Mutating a nanobody against the UBA domain of a NAC alpha-like protein

The target was the nascent polypeptide-associated complex subunit alpha-like UBA domain-containing protein, with this sequence: MAMSVIGDRRSREQKAKQEREKELAKVTIKKEDLELIMTEMETSQAAAERSLRKHMGNIVEALIALTN

The starting nanobody, numbered sequentially rather than by an antibody scheme, was: QVQLVESGGGLVQAGGSLRLSCAASGFSGSNGILWWYRQAPGKEREWVAAILRRGGSTWYADSVKGRFTISRDNAKNTVYLQMNSLKPEDTAVYYCNVLIPVGPSRYAPYWGQGTQVTVSA

Predicted structure:
Amino acid sequence: MAMSVIGDRRSREQKAKQEREKELAKVTIKKEDLELIMTEMETSQAAAERSLRKHMGNIVEALIALTN
Amino acid sequence: QVQLVESGGGLVQAGGSLRLSCAASGFSGSNGILWWYRQAPGKEREWVAAILRRGGSTWYADSVKGRFTISRDNAKNTVYLQMNSLKPEDTAVYYCNVLIPVGPSRYAPYWGQGTQVTVSA
């Protein structure tokens, strides 16, 4: 029996999301940048890491994203 | 209560210099980050330079690197943007913005009214 189009799409979307997260986890984070965001902006380590990785280690872009 | 007041804008010839000031008052705490943004007619607002409200870290957009310098005078609660080698493309309203943490992962932005910089050919 063929999977439904909706179920098939959701499975592919979750696999694509998992692959993107795997690629973002490879992004190098400088410890000093992480500590700067956590300390000066009172941001949790998880949120600071996520923002830095999302912006490919670019601390300025990570900081700008906090305004949103 | 919180105020940011920019000053120092004006008309200058290409190649000239201006120094902008952002005087801050009414803030509590010393952490957070101060940005200079600019907005040219018909364009989106873009960041230009940033400085930590404490410590020494600074950052610049590629378009101004080497020409602009951001600095801070803590005694006066004032941040400066020294703009050298100005080009007509630097013409814009310049805004200072302070982003302050106000709780865990919560931030409050404050904006000044802006100061006009016009660079003539």

Every structure and every effect on binding described here was computed, not measured.

We began with L52W in the binder's CDR2, where leucine rested against target L36 and E40. The variant showed reduced predicted binding. The model could no longer place the binder with confidence, perhaps because tryptophan was too large for the space.

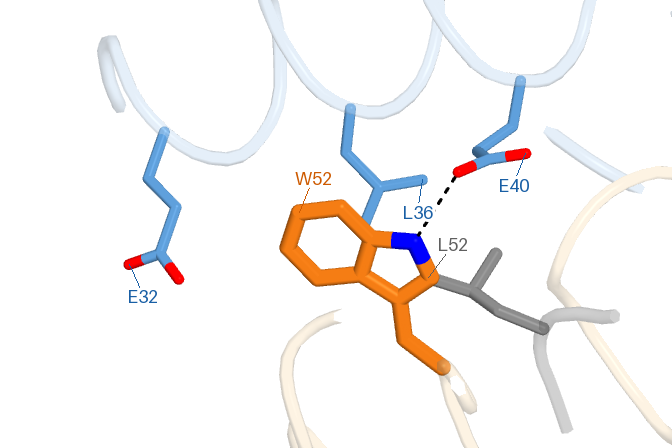
L52W near target E32, L36 and E40, with the old side chain in gray, the new one in orange and target residues in blue. Here and below, any dashes link polar atoms that lie close in one sampled model; the text follows the consensus of the predictions, so the two can differ.

The next step was S57N+P101M. In CDR2, S57 grazed target L36, while P101 in CDR3 lay against target M41 and E42. With this pair, expected affinity fell sharply. No reliable pose emerged. Proline may have held the loop in shape, but either mutation could have been responsible.

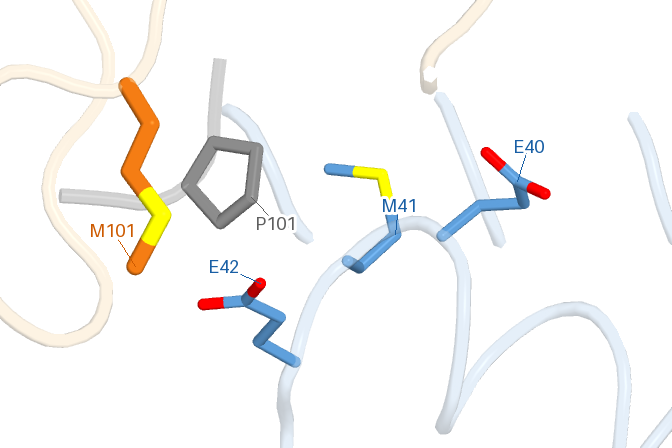
P101M beside target E40, M41 and E42.

Then came G32Y in CDR1, where glycine made a backbone-to-backbone hydrogen bond with target E40. By the model's reckoning, this was a far weaker binder than the best design so far. Its placement was uncertain. Such a close approach of two backbones probably left no room for a ring.

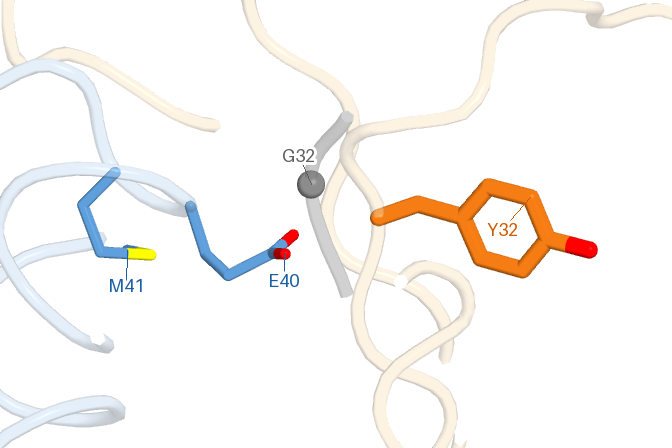
G32Y beside target E40 and M41.

S105G+Y107L changed two CDR3 residues. S105 paired its backbone with that of target E42, and Y107 covered target M41 and L66 while hydrogen bonding to T43. The prediction flagged a possible affinity loss. There was no trustworthy pose to inspect, though glycine could have loosened the loop, and leucine lacked tyrosine's ring and hydroxyl.

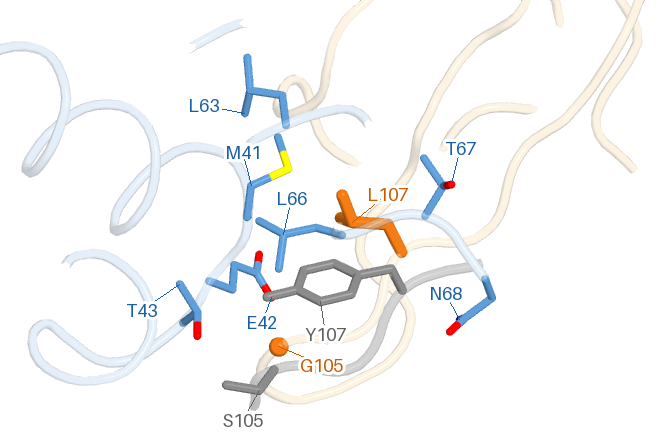
S105G+Y107L with target M41, E42, T43, L63, L66, T67 and N68.

In I33M+W59L, the CDR1 isoleucine had touched target M41, and the CDR2 tryptophan had spanned target L36, I59 and V60. Introduced together, they were a setback for predicted binding. The binder shifted: M33 added target E40, but L59 no longer reached L36. Binder R53 picked up hydrogen bonds to E40, while N31 lost its hold on target E40 and E42. Thinner hydrophobic cover may have mattered, though the two effects could not be separated.

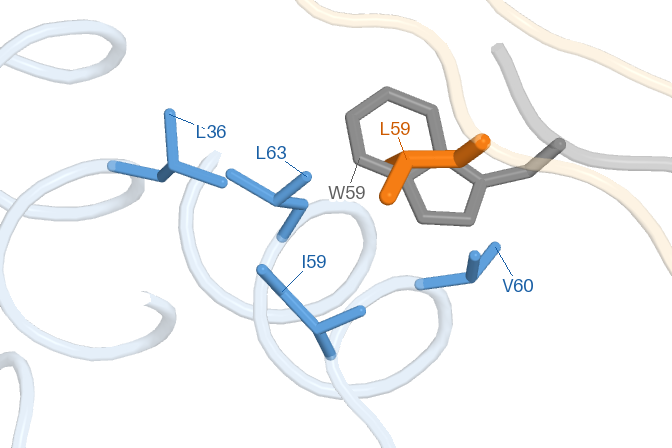
W59L with target L36, I59, V60 and L63.

Y107M returned to the tyrosine that met target M41, T43 and L66. According to the prediction, it made the binder much worse at holding the target. No dependable pose was found. As with leucine, hydrophobicity alone seemed insufficient, suggesting a need for the flat ring, the hydroxyl or both.

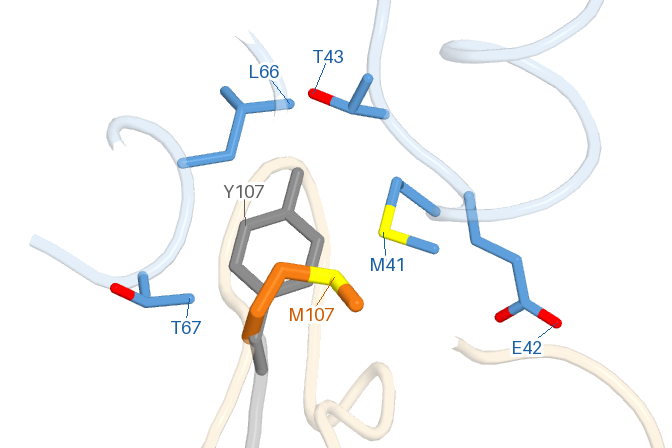
Y107M with target M41, E42, T43, L66 and T67.

Next was N31K+L52F. In CDR1, N31 leaned on target E40 and hydrogen bonded to its backbone and to E42, while L52 touched target L36 and E40. The variant showed improved predicted binding and became the best design so far. K31 formed a salt bridge with target E42 and a hydrogen bond to the T39 backbone. F52 kept leucine's contacts and added target M41 and L63, although binder W59 lost L36. Phenylalanine plausibly filled a hydrophobic hollow too tight for tryptophan, but the gain belonged to the pair.

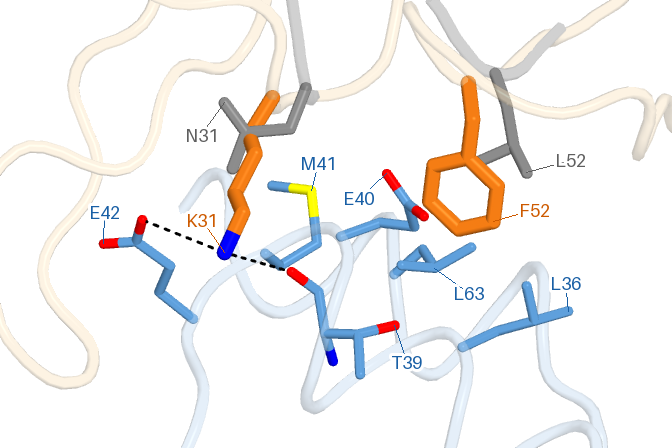
N31K+L52F with target L36, T39, E40, M41, E42 and L63.

On that background, G32M replaced the glycine bonded to the backbone of target E40. Modelled affinity dropped steeply. The binder could not be positioned convincingly. With a flexible side chain faring as poorly as a ring, this spot probably needed glycine's small size or its backbone freedom.

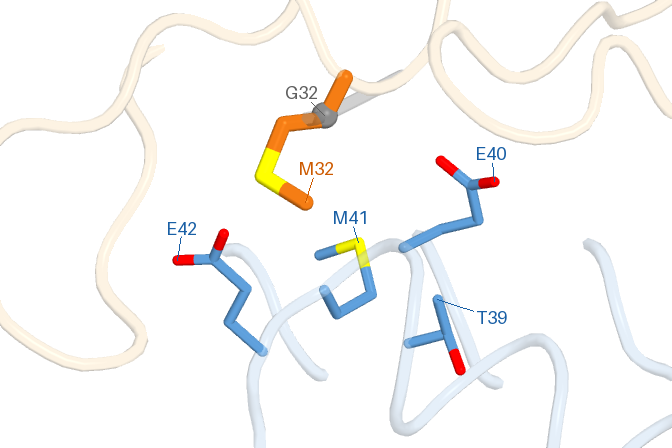
G32M with target T39, E40, M41 and E42.

I33N+R54H altered the isoleucine on target M41 and the CDR2 arginine that formed a salt bridge with target E40. The model judged this a much weaker binder than the best design so far. It offered no firm pose. Asparagine made a hydrophobic contact polar, and histidine is shorter than arginine and mostly uncharged, so either could have hurt.

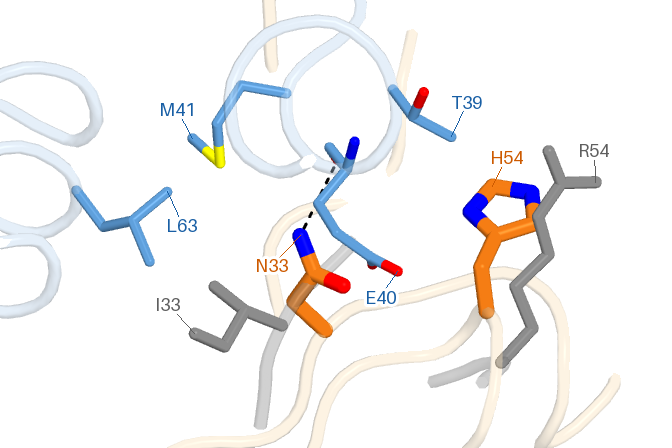
I33N+R54H with target T39, E40, M41 and L63.

We then came to P104L in CDR3, where proline only brushed target E42. Here the prediction pointed to an affinity gain, and the mutation was kept. L104 settled against target T43 and S44, and binder S105 gained a hydrogen bond to S44. The longer side chain and freer backbone probably let CDR3 lie more closely along the target's loop.

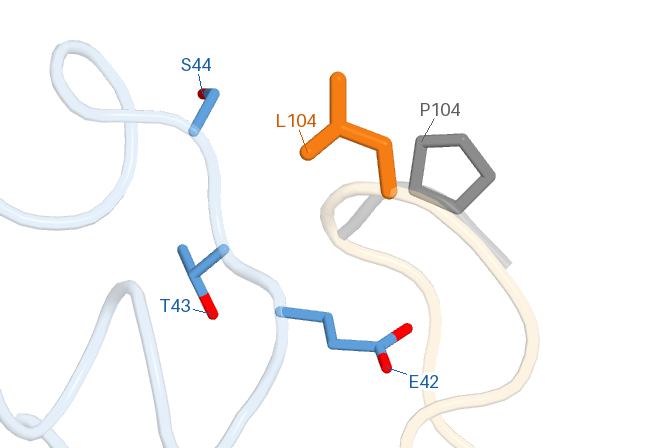
P104L with target E42, T43 and S44.

L99V shortened a CDR3 residue that sat against target M41 and T67. Introduced into this binder, it improved computed binding and was carried forward too. Valine kept both contacts. Binder Y107 now reached target T67, and W59 regained target L36 while losing L63, and a hydrogen bond from S105 to target S44 disappeared. The smaller residue may have let its neighbors settle, though these trades did not clearly explain the gain.

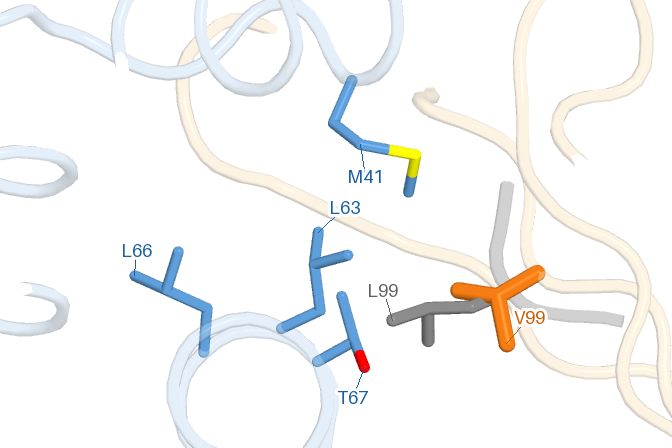
L99V with target M41, L63, L66 and T67.

G103A added a methyl group to a CDR3 residue that scarcely met target E42. According to the prediction, the binder was no better or worse at holding the target, so glycine stayed. Alanine was just as peripheral, with apparently little to grip, and W59 slipped off target L36 at no evident cost.

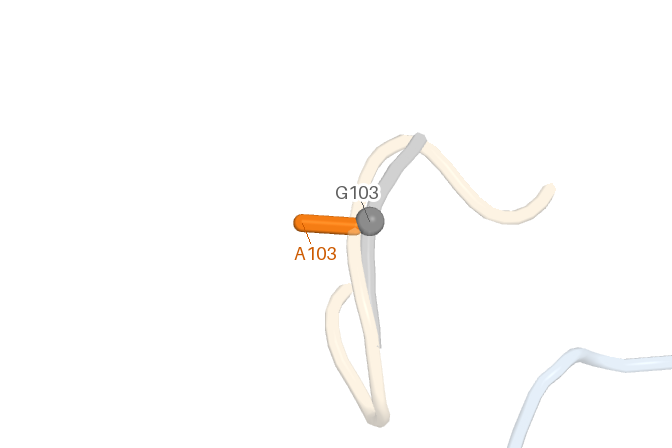
G103A, with no target residue close enough to be drawn.

F52D changed the ring lying across target L36, E40, M41 and L63. This variant showed greatly reduced predicted binding. Aspartate kept only E40, bringing two negative charges together. Binder K31 lost its salt bridge and its backbone hydrogen bond, and new contacts from I33 and R53 did not compensate. Repulsion and lost hydrophobic packing were the likely causes.

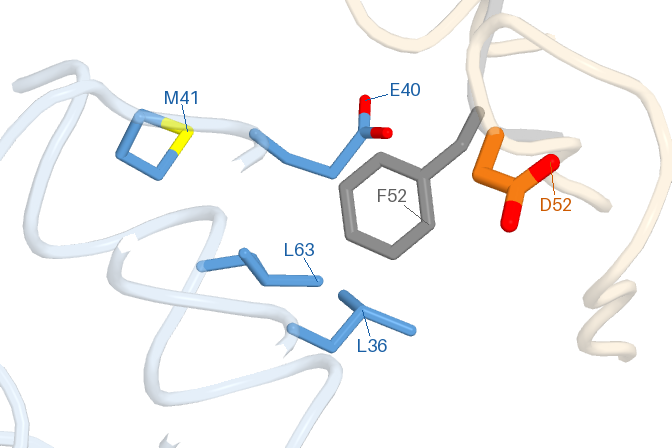
F52D with target L36, E40, M41 and L63.

K31R exchanged the lysine that bonded to the target's T39 backbone and paired with E42. Expected affinity stayed about level, and lysine was retained. Arginine reproduced both interactions, as one long, positive side chain might well do for another.

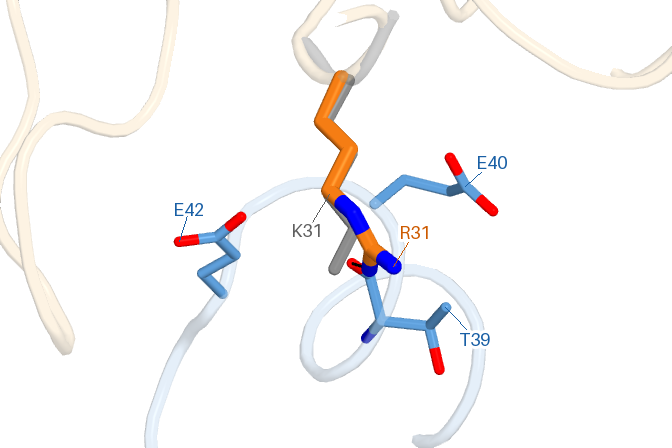
K31R with target T39, E40 and E42.

K31L put a hydrophobic residue in place of that same lysine at target T39 and E42. By the model's reckoning, it was about as good a binder as the best design so far, which stayed unchanged. Leucine lay against target E40 and E42 without either polar bond. Binder G55 gained a backbone hydrogen bond to target E40, while W59 and V99 lost target L36 and M41, respectively. The salt bridge therefore seemed dispensable, hinting that F52 had mattered more in N31K+L52F.

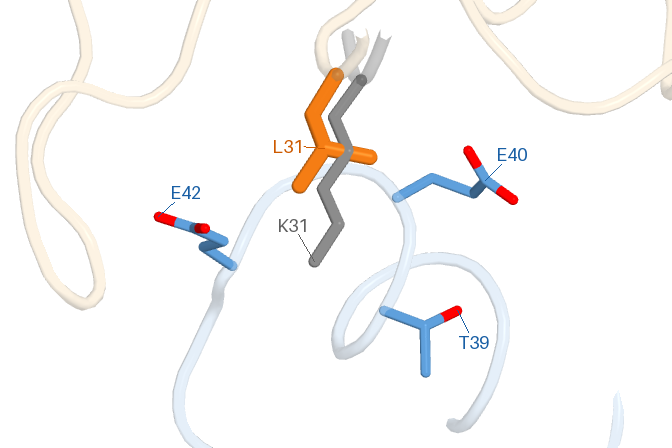
K31L with target T39, E40 and E42.

I33F enlarged the CDR1 residue resting on target M41. The model flagged a possible affinity loss, and isoleucine stayed. The ring touched target L63 instead of M41, and binder L104 lost target T43. The extra bulk probably disturbed the fit around M41.

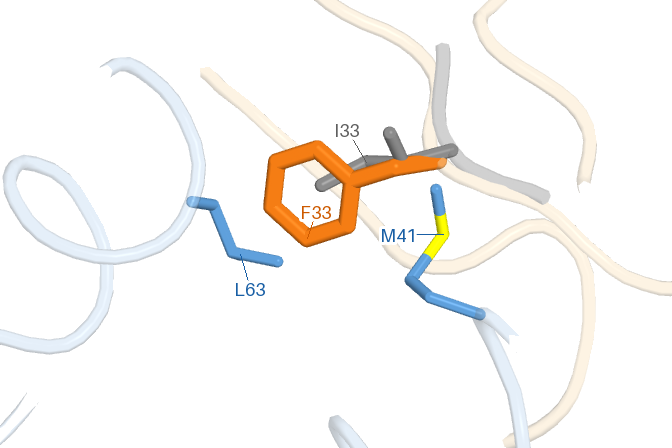
I33F with target M41 and L63.

The best design overall carried N31K+L52F+L99V+P104L. It had a confidently modelled interface and was predicted to bind far better than the start. Its sequence was: QVQLVESGGGLVQAGGSLRLSCAASGFSGSKGILWWYRQAPGKEREWVAAIFRRGGSTWYADSVKGRFTISRDNAKNTVYLQMNSLKPEDTAVYYCNVVIPVGLSRYAPYWGQGTQVTVSA

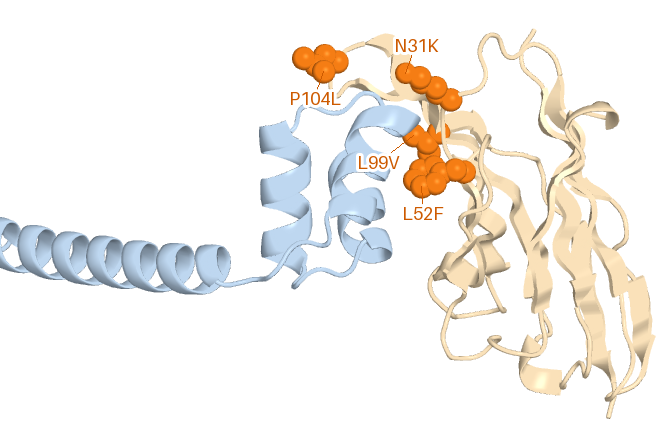
The final complex, with the target in pale blue, the binder in pale orange and the side chains that differ from the start as orange spheres.

So what did this target want? The predictions favored well-fitted hydrophobic cover on its helices. Binder I33, F52, V99, P101 and Y107 surrounded target M41, while W59 and the untested W35 and W47 covered the patch around target V60. Size mattered, with phenylalanine suiting position 52, isoleucine 33 and valine 99. Tyrosine was preferred at 107, where it both packed and hydrogen bonded.

Along target E40 to S44, the favored design kept backbone hydrogen bonds from G32 and S105, a salt bridge from R54, and packing from L104. Position 31 accepted lysine, arginine or leucine, and 103 accepted glycine or alanine. The predictions argued against replacing G32 with anything bulky, against tryptophan or a negative charge at 52, against phenylalanine at 33, and against trading Y107 for a merely hydrophobic chain. Changes to R54, W59, P101 and S105 fared poorly only in pairs, so the case for keeping each was less certain.